# Shaping a nanobody against ribosomal protein eL33

## The starting interface

The starting design is a nanobody (VHH) modelled against the large ribosomal subunit protein eL33 from the TACK group of archaea. All structures and binding effects described here are computed, and none is measured.

Target sequence: MSITVLKGSTGIIINYRRAKHDQKTNEILIKFPGINSEKTAAKLIGKKIIWESPKGKRIKGKIVATHGKKGTLRARMEKGIPGEAIGGQVILY

Starting nanobody: QVQLQESGGGLVQSGGSLRLSCAASRNLLDIFEVGWYRQAPGNQRELVASITGFGNTKYVDSVKGRFTISRDIAENTVYLQMNSLNPEDTAVYYCKGLELGDEYDVDYWGKGTQVTVSS

A model of the two together, with the target as the first chain:
Amino acid sequence: MSITVLKGSTGIIINYRRAKHDQKTNEILIKFPGINSEKTAAKLIGKKIIWESPKGKRIKGKIVATHGKKGTLRARMEKGIPGEAIGGQVILY
Amino acid sequence: QVQLQESGGGLVQSGGSLRLSCAASRNLLDIFEVGWYRQAPGNQRELVASITGFGNTKYVDSVKGRFTISRDIAENTVYLQMNSLNPEDTAVYYCKGLELGDEYDVDYWGKGTQVTVSS
């Protein structure tokens, strides 16, 4: 089976993209299980993701770049996500 | 092109139980949200329960504590367990799938299965 990240796959929101003094809440770092290299992660650039709050609010976003060499990805969300979403999940769609 | 097929409907006495099944023609992971809706004669179709790819569920107040929505990815099927049924639950039950897309989202509907609860 080729390495393919399928629709419905979940990723984990690691953190906001920026450091402590300049943080844009719509830019996040995410990681998908099994994606452990920059080369493999690059195949996900352009793919769409969605986050859903516990009350059902939905925020769509897009994977825009790799981040580092170990498979972490940068995504840009259509709206800022709350801090409580860190450690939570996105779904590839 | 997703086909959804409901099954498990029928006639049941008040206080009884039924389990509805909604089988999808494609991998259920391609469908972000599946919902059960119902329509009694003369009424609009209403949401009963839904489940998303995150596992988040919603229920209309009249069925909370009595109905449970679940899904089985390996069987490609979404279930609605209906307990403590009463005549007001009588309706045609429809399965709806929501597929998210790049430019627009797509809804798919099953053809429905009749549930009749006798007093």
């Amino acid at each position: 089976m080729s390495i393919t990240v399928l629709k419905g796959s979940t990723g984990i929101i690691i953190n906001y993209r920026r450091a402590k003094h300049d943080q844009k809440t719509n830019e996040i770092l995410i990681k998908f299980p099994g994606i452990n290299s920059e080369k493999t992660a690059a195949k996900l650039i352009g793919k769409k993701i969605i986050w859903e709050s516990p009350k059902g609010k939905r925020i769509k976003g897009k994977i825009v770049a790799t981040h580092g060499k170990k498979g972490t990805l940068r995504a840009r969300m259509e709206k800022g996500i709350p801090g409580e979403a860190i450690g939570g999940q996105v779904i590839l769609y | 092109q997703v086909q959804l097929q409901e099954s498990g409907g029928g006639l049941v006495q008040s206080g009884g139980s039924l389990r509805l099944s909604c089988a999808a023609s494609r991998n259920l992971l391609d469908i972000f949200e599946v919902g059960w809706y119902r329509q009694a004669p003369g009424n609009q179709r209403e949401l009963v329960a839904s489940i998303t790819g995150f596992g988040n569920t919603k229920y209309v107040d009249s069925v909370k504590g009595r109905f449970t929505i679940s899904r089985d990815i390996a069987e490609n099927t979404v279930y609605l367990q209906m307990n403590s049924l009463n005549p007001e639950d009588t309706a045609v039950y429809y399965c709806k799938g929501l597929e998210l897309g790049d430019e627009y989202d797509v809804d798919y509907w099953g053809k429905g299965t009749q549930v009749t609860v006798s007093s």

Numbering runs sequentially along each chain and follows no antibody scheme.

The nanobody lies across a face made largely of β-strands. From CDR1, Phe32 rests against target Ile50 and Arg58, while Glu33 forms a salt bridge with that arginine. From CDR2, Phe54 covers target Ile50, Trp51, Glu52, Gln89, Val90 and Ile91. Binder Thr52 and Asn56 hydrogen-bond to target Glu52, and binder Lys58 sits near the like-charged target Arg58. From CDR3, Leu100 lies against target Ile50 and Tyr93, and Glu99, Asp102 and Asp105 pair with target Lys7, Lys48 and Lys60, respectively.

Each step mutates the working design, meaning the best design so far, and is judged against it.

## The three loops and the strand face

The first step is L29H, in CDR1, where the leucine only grazes target Lys7 and Gly8. Scoring L29H suggests essentially unchanged binding. Histidine makes the same faint contacts, so the position probably contributes little directly. Leu29 stays.

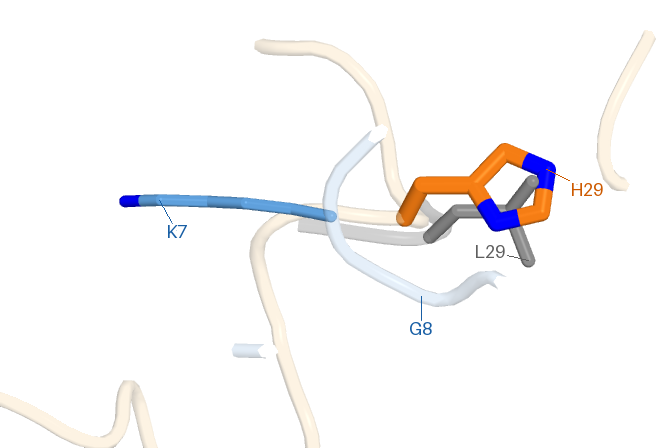
L29H beside target Lys7 and Gly8, with the old side chain gray, the new one orange and target residues blue. Throughout, dashed lines are the polar contacts of just the one model drawn; the description keeps to bonds found in a majority of the models.

L100V alters the CDR3 leucine that lies against target Ile50 and Tyr93. In comparison to the working design, this variant shows a large loss of predicted affinity, and it cannot be placed reliably on the target. Valine is also hydrophobic, but it is shorter and branches next to the backbone, so it may fail to reach the same surface. The leucine is kept.

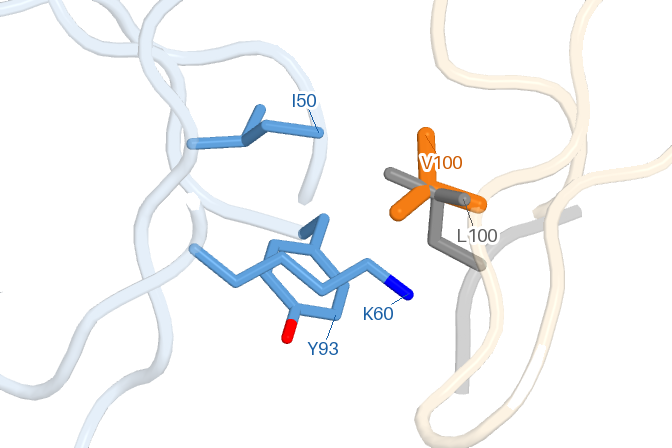
L100V with target Ile50, Lys60 and Tyr93.

F54L replaces the CDR2 ring that spans target Ile50 to Glu52 and Gln89 to Ile91. The mutation likely makes the nanobody a much looser binder, and no dependable pose emerges. Leucine presumably lacks the broad, flat face needed to cover both strands. Phe54 remains.

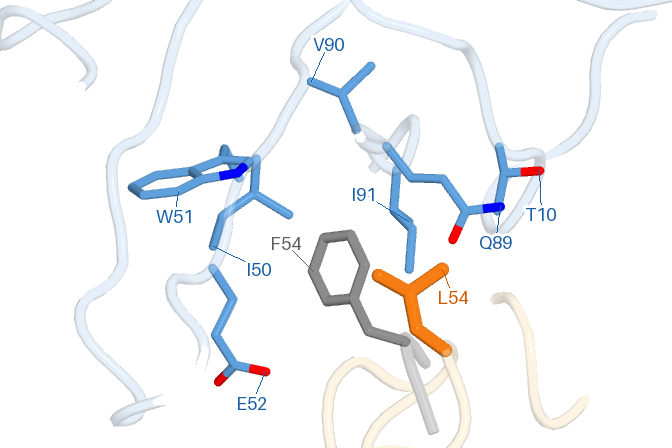
F54L, laid onto the earlier design's pose, with target Thr10, Ile50, Trp51, Glu52, Gln89, Val90 and Ile91.

Next door, G53A adds a methyl group to a CDR2 residue that just brushes target Ile91. With G53A in place, the target is predicted to be engaged better than by the working design. Alanine's own contact is still faint, but binder Thr52 now nestles against target Glu52. Since alanine allows fewer backbone conformations than glycine, it may steady the loop. G53A joins the working design.

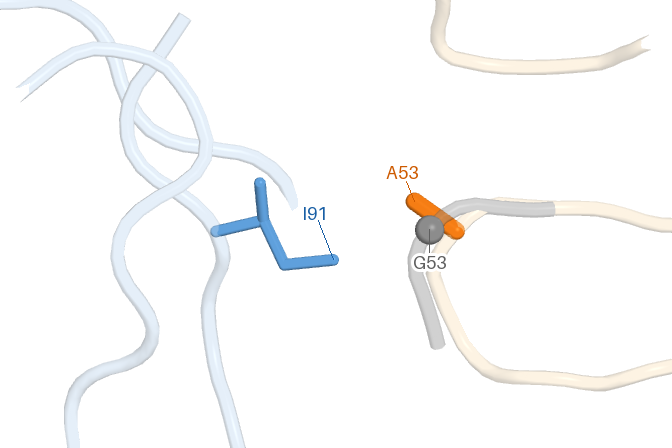
G53A beside target Ile91.

F32P and E33D come together in CDR1, where Phe32 rests on target Ile50 and Arg58 and Glu33 pairs with Arg58. Scoring the pair suggests far poorer binding, with no trustworthy pose. Proline removes the aromatic ring and constrains the backbone, while aspartate keeps the charge on a shorter arm. Either could be responsible, and both are dropped.

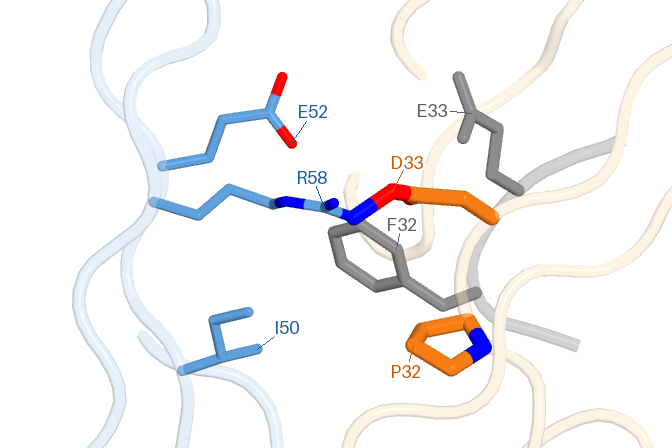
F32P and E33D with target Ile50, Glu52 and Arg58.

In CDR3, G101T and D102Y change a glycine at the edge of target Tyr93 and the aspartate paired with target Lys48. The double mutant shows a steep fall in computed affinity, and its position on the target is uncertain. Threonine may restrict a turn that needs glycine, and tyrosine cannot form the salt bridge, but this step cannot separate the effects. Neither is retained.

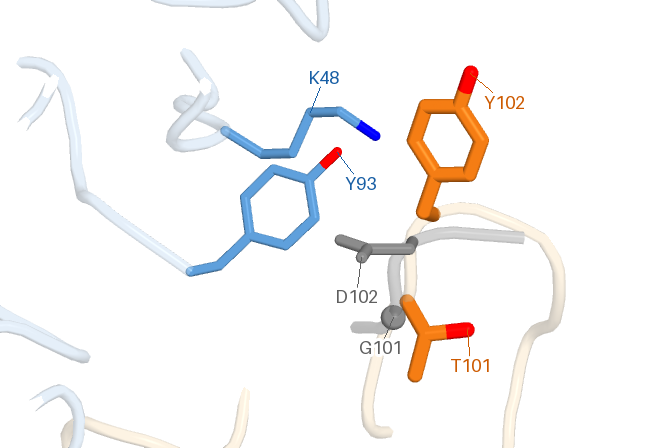
G101T and D102Y, laid onto the earlier design's pose, with target Lys48 and Tyr93.

F54Y adds a hydroxyl to the ring covering the target's Ile50 and Ile91 strands. It likely makes the nanobody a far looser binder, without a reliable pose. Aromatic character alone is evidently insufficient: the hydroxyl may find no room, or no hydrogen-bond partner. Together with the leucine result, this suggests a site that fits phenylalanine closely, and Phe54 stays.

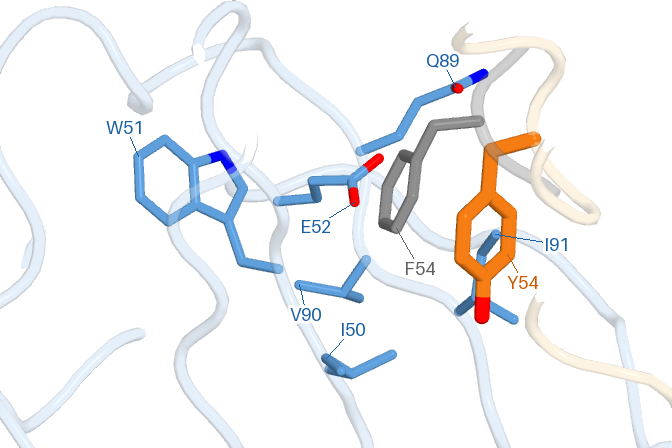
F54Y, laid onto the earlier design's pose, with target Ile50, Trp51, Glu52, Gln89, Val90 and Ile91.

L100V returns, now alongside Ala53, again changing the residue against target Ile50 and Tyr93. With it in place, predicted engagement is much worse, and the pose is again unresolved. The gain in CDR2 apparently cannot make up for a shorter side chain in CDR3. Leu100 is retained.

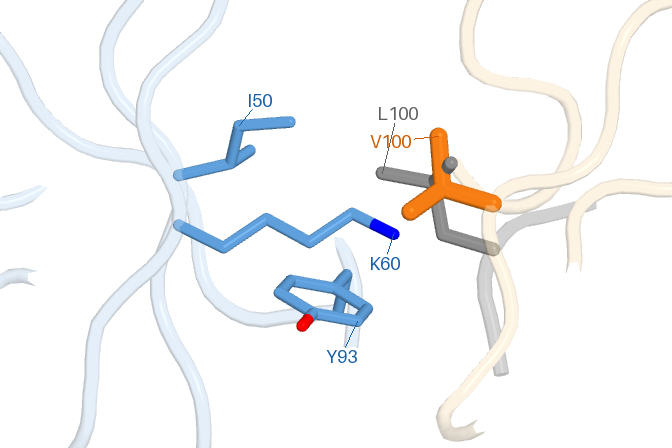
L100V shown with target Ile50, Lys60 and Tyr93.

## The Lys7 edge and the neighbouring strands

R26E reverses the charge of a CDR1 arginine that lies close to the similarly positive target Lys7. Scoring R26E suggests poorer binding. The glutamate makes no lasting contact with the target, so the repulsion goes but no salt bridge replaces it. The contacts do not explain the loss, and Arg26 stays.

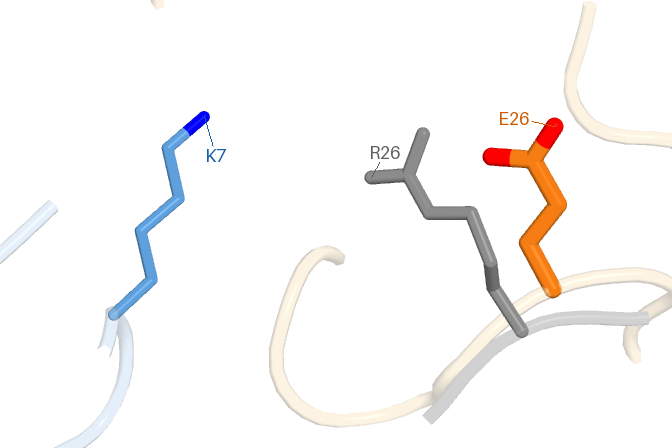
R26E near target Lys7.

L29V is then combined with F54L. Binder Leu29 skims target Gly8, while Phe54 covers the patch around target Ile50 and Ile91. Against the working design, the variant shows a large drop in predicted affinity and no settled pose. F54L did the same alone, so it is the probable cause, and little can be learned about Val29. Both are discarded.

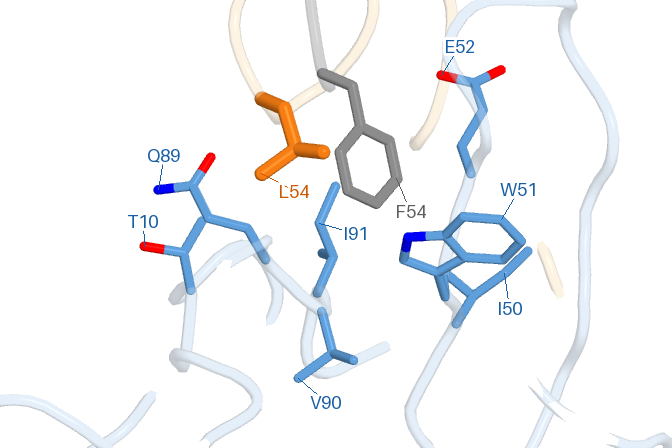
F54L with target Thr10, Ile50, Trp51, Glu52, Gln89, Val90 and Ile91.

N56E and E99L alter the CDR2 hydrogen bond to target Glu52 and the CDR3 salt bridge to target Lys7. Together they likely make a much looser binder, which cannot be positioned with confidence. The first would put one acid beside another, and the second removes a charge partner. Their shares in the loss are unknown, and neither is kept.

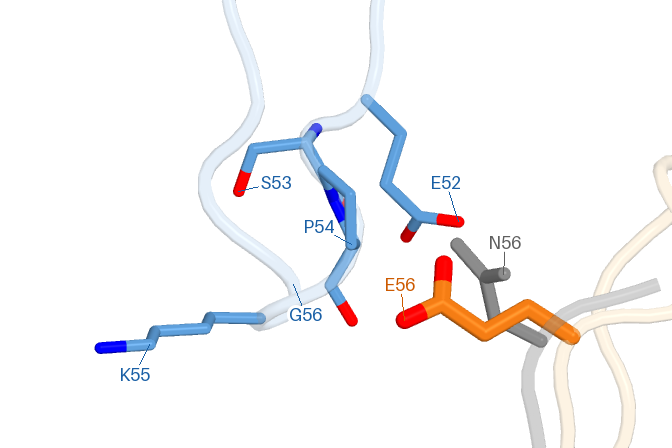
N56E, laid onto the earlier design's pose, with target Glu52, Ser53, Pro54, Lys55 and Gly56.

D30E lengthens by one methylene a CDR1 acid that rests against target Lys7. With D30E in place, the modelled nanobody engages the target better. Glutamate still leans on Lys7, while binder Arg26 is no longer close to that lysine and binder Asn56 gains contact with target Glu52. The longer acid may let the loop settle into a more favourable electrostatic arrangement, although no new salt bridge appears. D30E is carried forward.

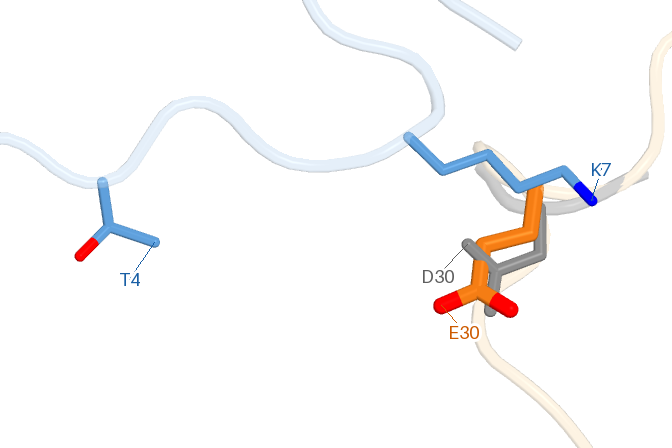
D30E with target Thr4 and Lys7.

F32V and F54K replace both rings that meet target Ile50, one also touching Arg58 and the other reaching Ile91. Scoring them suggests far poorer binding, with no credible pose. Valine offers less surface, and lysine would bring a charge onto a largely nonpolar patch. The individual costs cannot be told apart, and both phenylalanines remain.

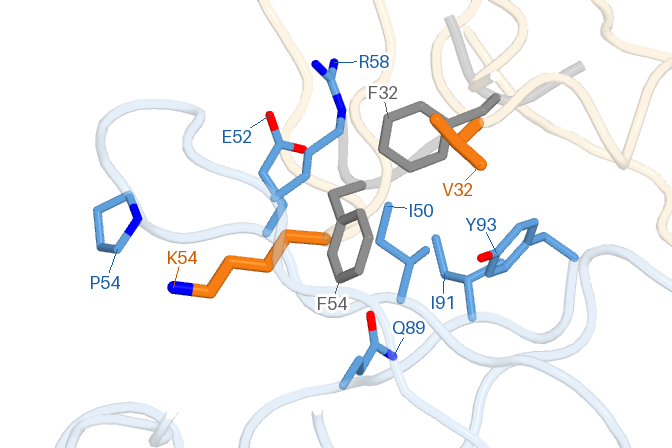
F32V and F54K with target Ile50, Glu52, Pro54, Arg58, Gln89, Ile91 and Tyr93.

E30Q swaps the glutamate against target Lys7 for a neutral amide of similar size. The variant shows a loss of predicted affinity relative to the working design. Glutamine makes only glancing contact with target Leu6, Lys7 and Gly8. Since glutamate outperforms both aspartate and glutamine, the position appears to need length and negative charge together. Glu30 stays.

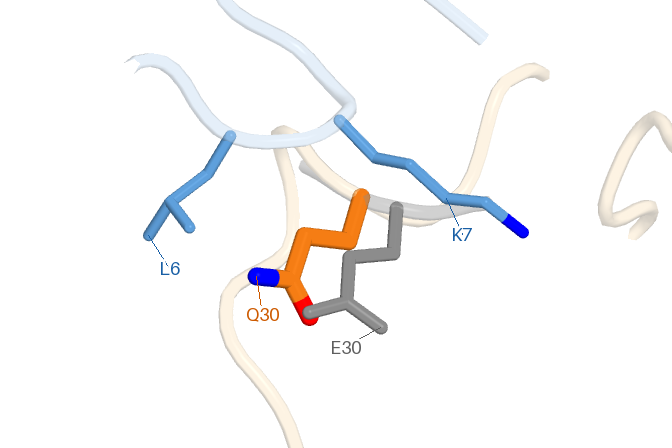
E30Q with target Leu6 and Lys7.

## Around target Glu52 and Arg58

L29S and T52S arrive together. Binder Leu29 grazes target Lys7 and Gly8, and binder Thr52 both hydrogen-bonds to and presses against target Glu52. The pair likely makes the nanobody a tighter binder. Ser29 keeps the light contacts and Ser52 keeps the hydrogen bond, while positions 52 and 56 both lose their close packing with Glu52. Removing an exposed leucine or relieving crowding might help, but the contacts do not explain the gain, and neither mutation can be credited alone. Both enter the working design.

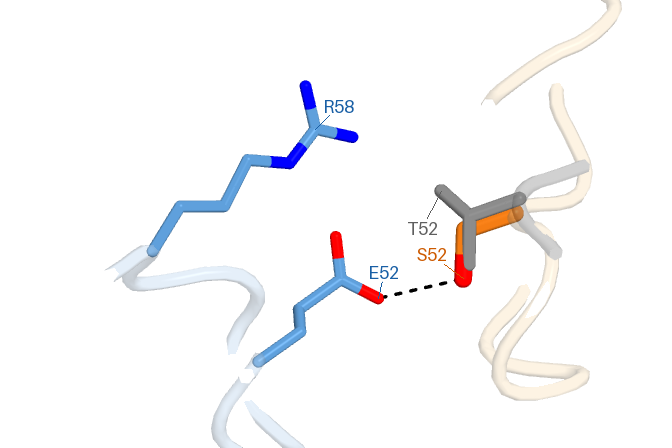
T52S with target Glu52 and Arg58.

F32G removes the side chain lying against target Ile50 and Arg58. With glycine there, the target is predicted to be engaged far worse. Gly32 scarcely reaches Arg58 and leaves Ile50 altogether, and binder Phe54 loses contact with target Val90. This single mutation suggests that the ring both covers its own patch and helps seat CDR2, in keeping with the double mutants containing proline or valine here. Phe32 is kept.

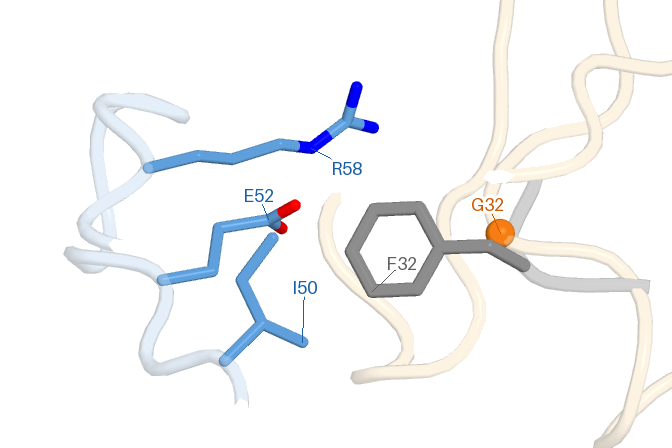
F32G with target Ile50, Glu52 and Arg58.

N56R changes a CDR2 asparagine that now hydrogen-bonds to target Glu52 and the backbone of Ser53, and rests against Pro54. Scoring N56R suggests poorer binding. Arginine bonds to the backbone of target Pro54 and lies along Pro54 and Gly56, but gives up both original hydrogen bonds. Although its charge complements Glu52, it seems too long to pair with it from here. Asn56 remains.

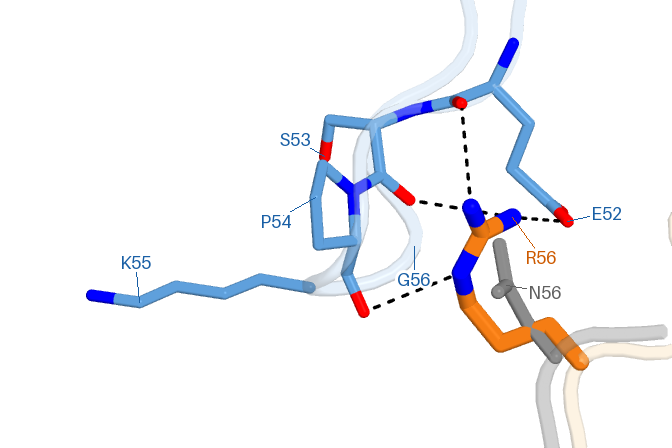
N56R with target Glu52, Ser53, Pro54, Lys55 and Gly56.

S52G takes away the binder hydroxyl that hydrogen-bonds to target Glu52. Compared with the working design, the variant shows a large loss of computed affinity and has no well-defined pose. Threonine and serine both supply this bond, so the hydroxyl is probably what matters, though glycine may also loosen the loop. Ser52 stays.

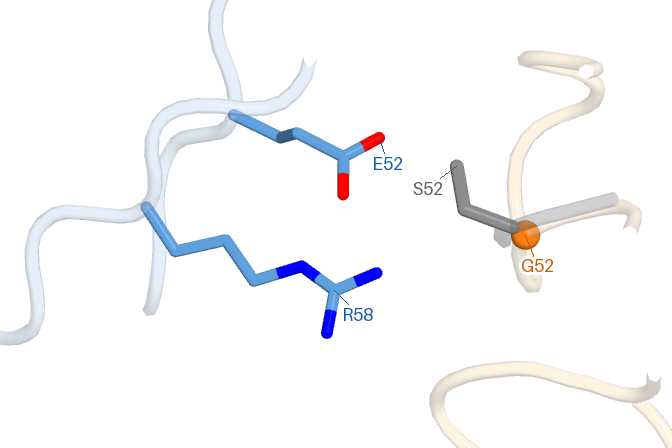
S52G, laid onto the earlier design's pose, with target Glu52 and Arg58.

F54Y is tried again in the updated design, where Phe54 still covers the target's Ile50 and Ile91 strands. It likely makes a much looser binder, once more without a reliable pose. The intervening mutations do not seem to have made the site any more accommodating of a hydroxyl, and Phe54 is retained.

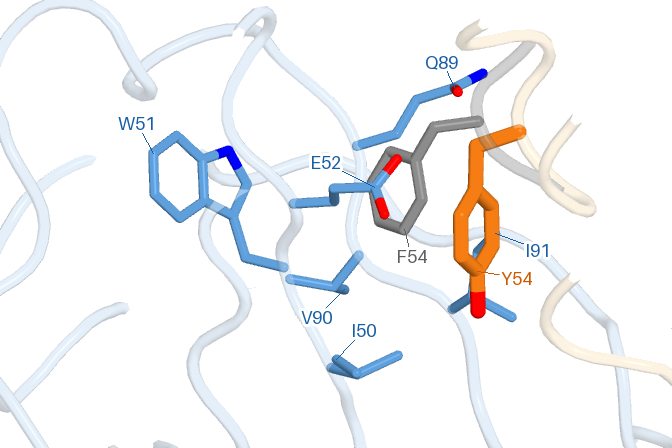
F54Y, laid onto the earlier design's pose, beside target Ile50, Trp51, Glu52, Gln89, Val90 and Ile91.

## The assembled complex

The best design overall carries L29S, D30E, T52S and G53A. It is predicted to bind far better than the start, and its interface is modelled with confidence.

Final nanobody: QVQLQESGGGLVQSGGSLRLSCAASRNLSEIFEVGWYRQAPGNQRELVASISAFGNTKYVDSVKGRFTISRDIAENTVYLQMNSLNPEDTAVYYCKGLELGDEYDVDYWGKGTQVTVSS

The original hydrophobic contacts persist, and binder Leu100 also makes a backbone hydrogen bond to target Lys7. The starting salt bridge between binder Asp102 and target Lys48 is no longer evident.

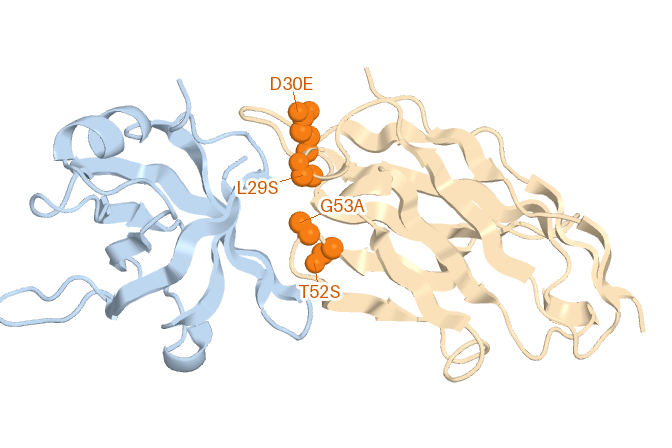
The whole final complex, with the target pale blue, the binder pale orange and side chains that differ from the start as orange spheres.

## What this target wants

The predictions favor a hydrophobic centre built around target Ile50, with binder Phe32, Phe54 and Leu100 carrying the interface. Position 54 prefers phenylalanine to either leucine or tyrosine, position 32 appears to need its ring, and position 100 prefers the reach of leucine to valine.

At target Glu52, they favor compact, neutral hydrogen-bond donors: a hydroxyl at binder position 52 and asparagine at 56, with alanine preferred to glycine at 53. Beside target Lys7, they favor glutamate at position 30, while nearby position 29 is more permissive. Binder Glu33, Glu99 and Asp105 keep their salt bridges to target Arg58, Lys7 and Lys60, although none is tested alone.

The changes to avoid are shrinking the central hydrophobic side chains, adding polarity at 54, removing the hydroxyl at 52 and neutralizing Glu30. Charge matching alone is also a poor guide, since both R26E and N56R look complementary to nearby target residues yet lower predicted binding.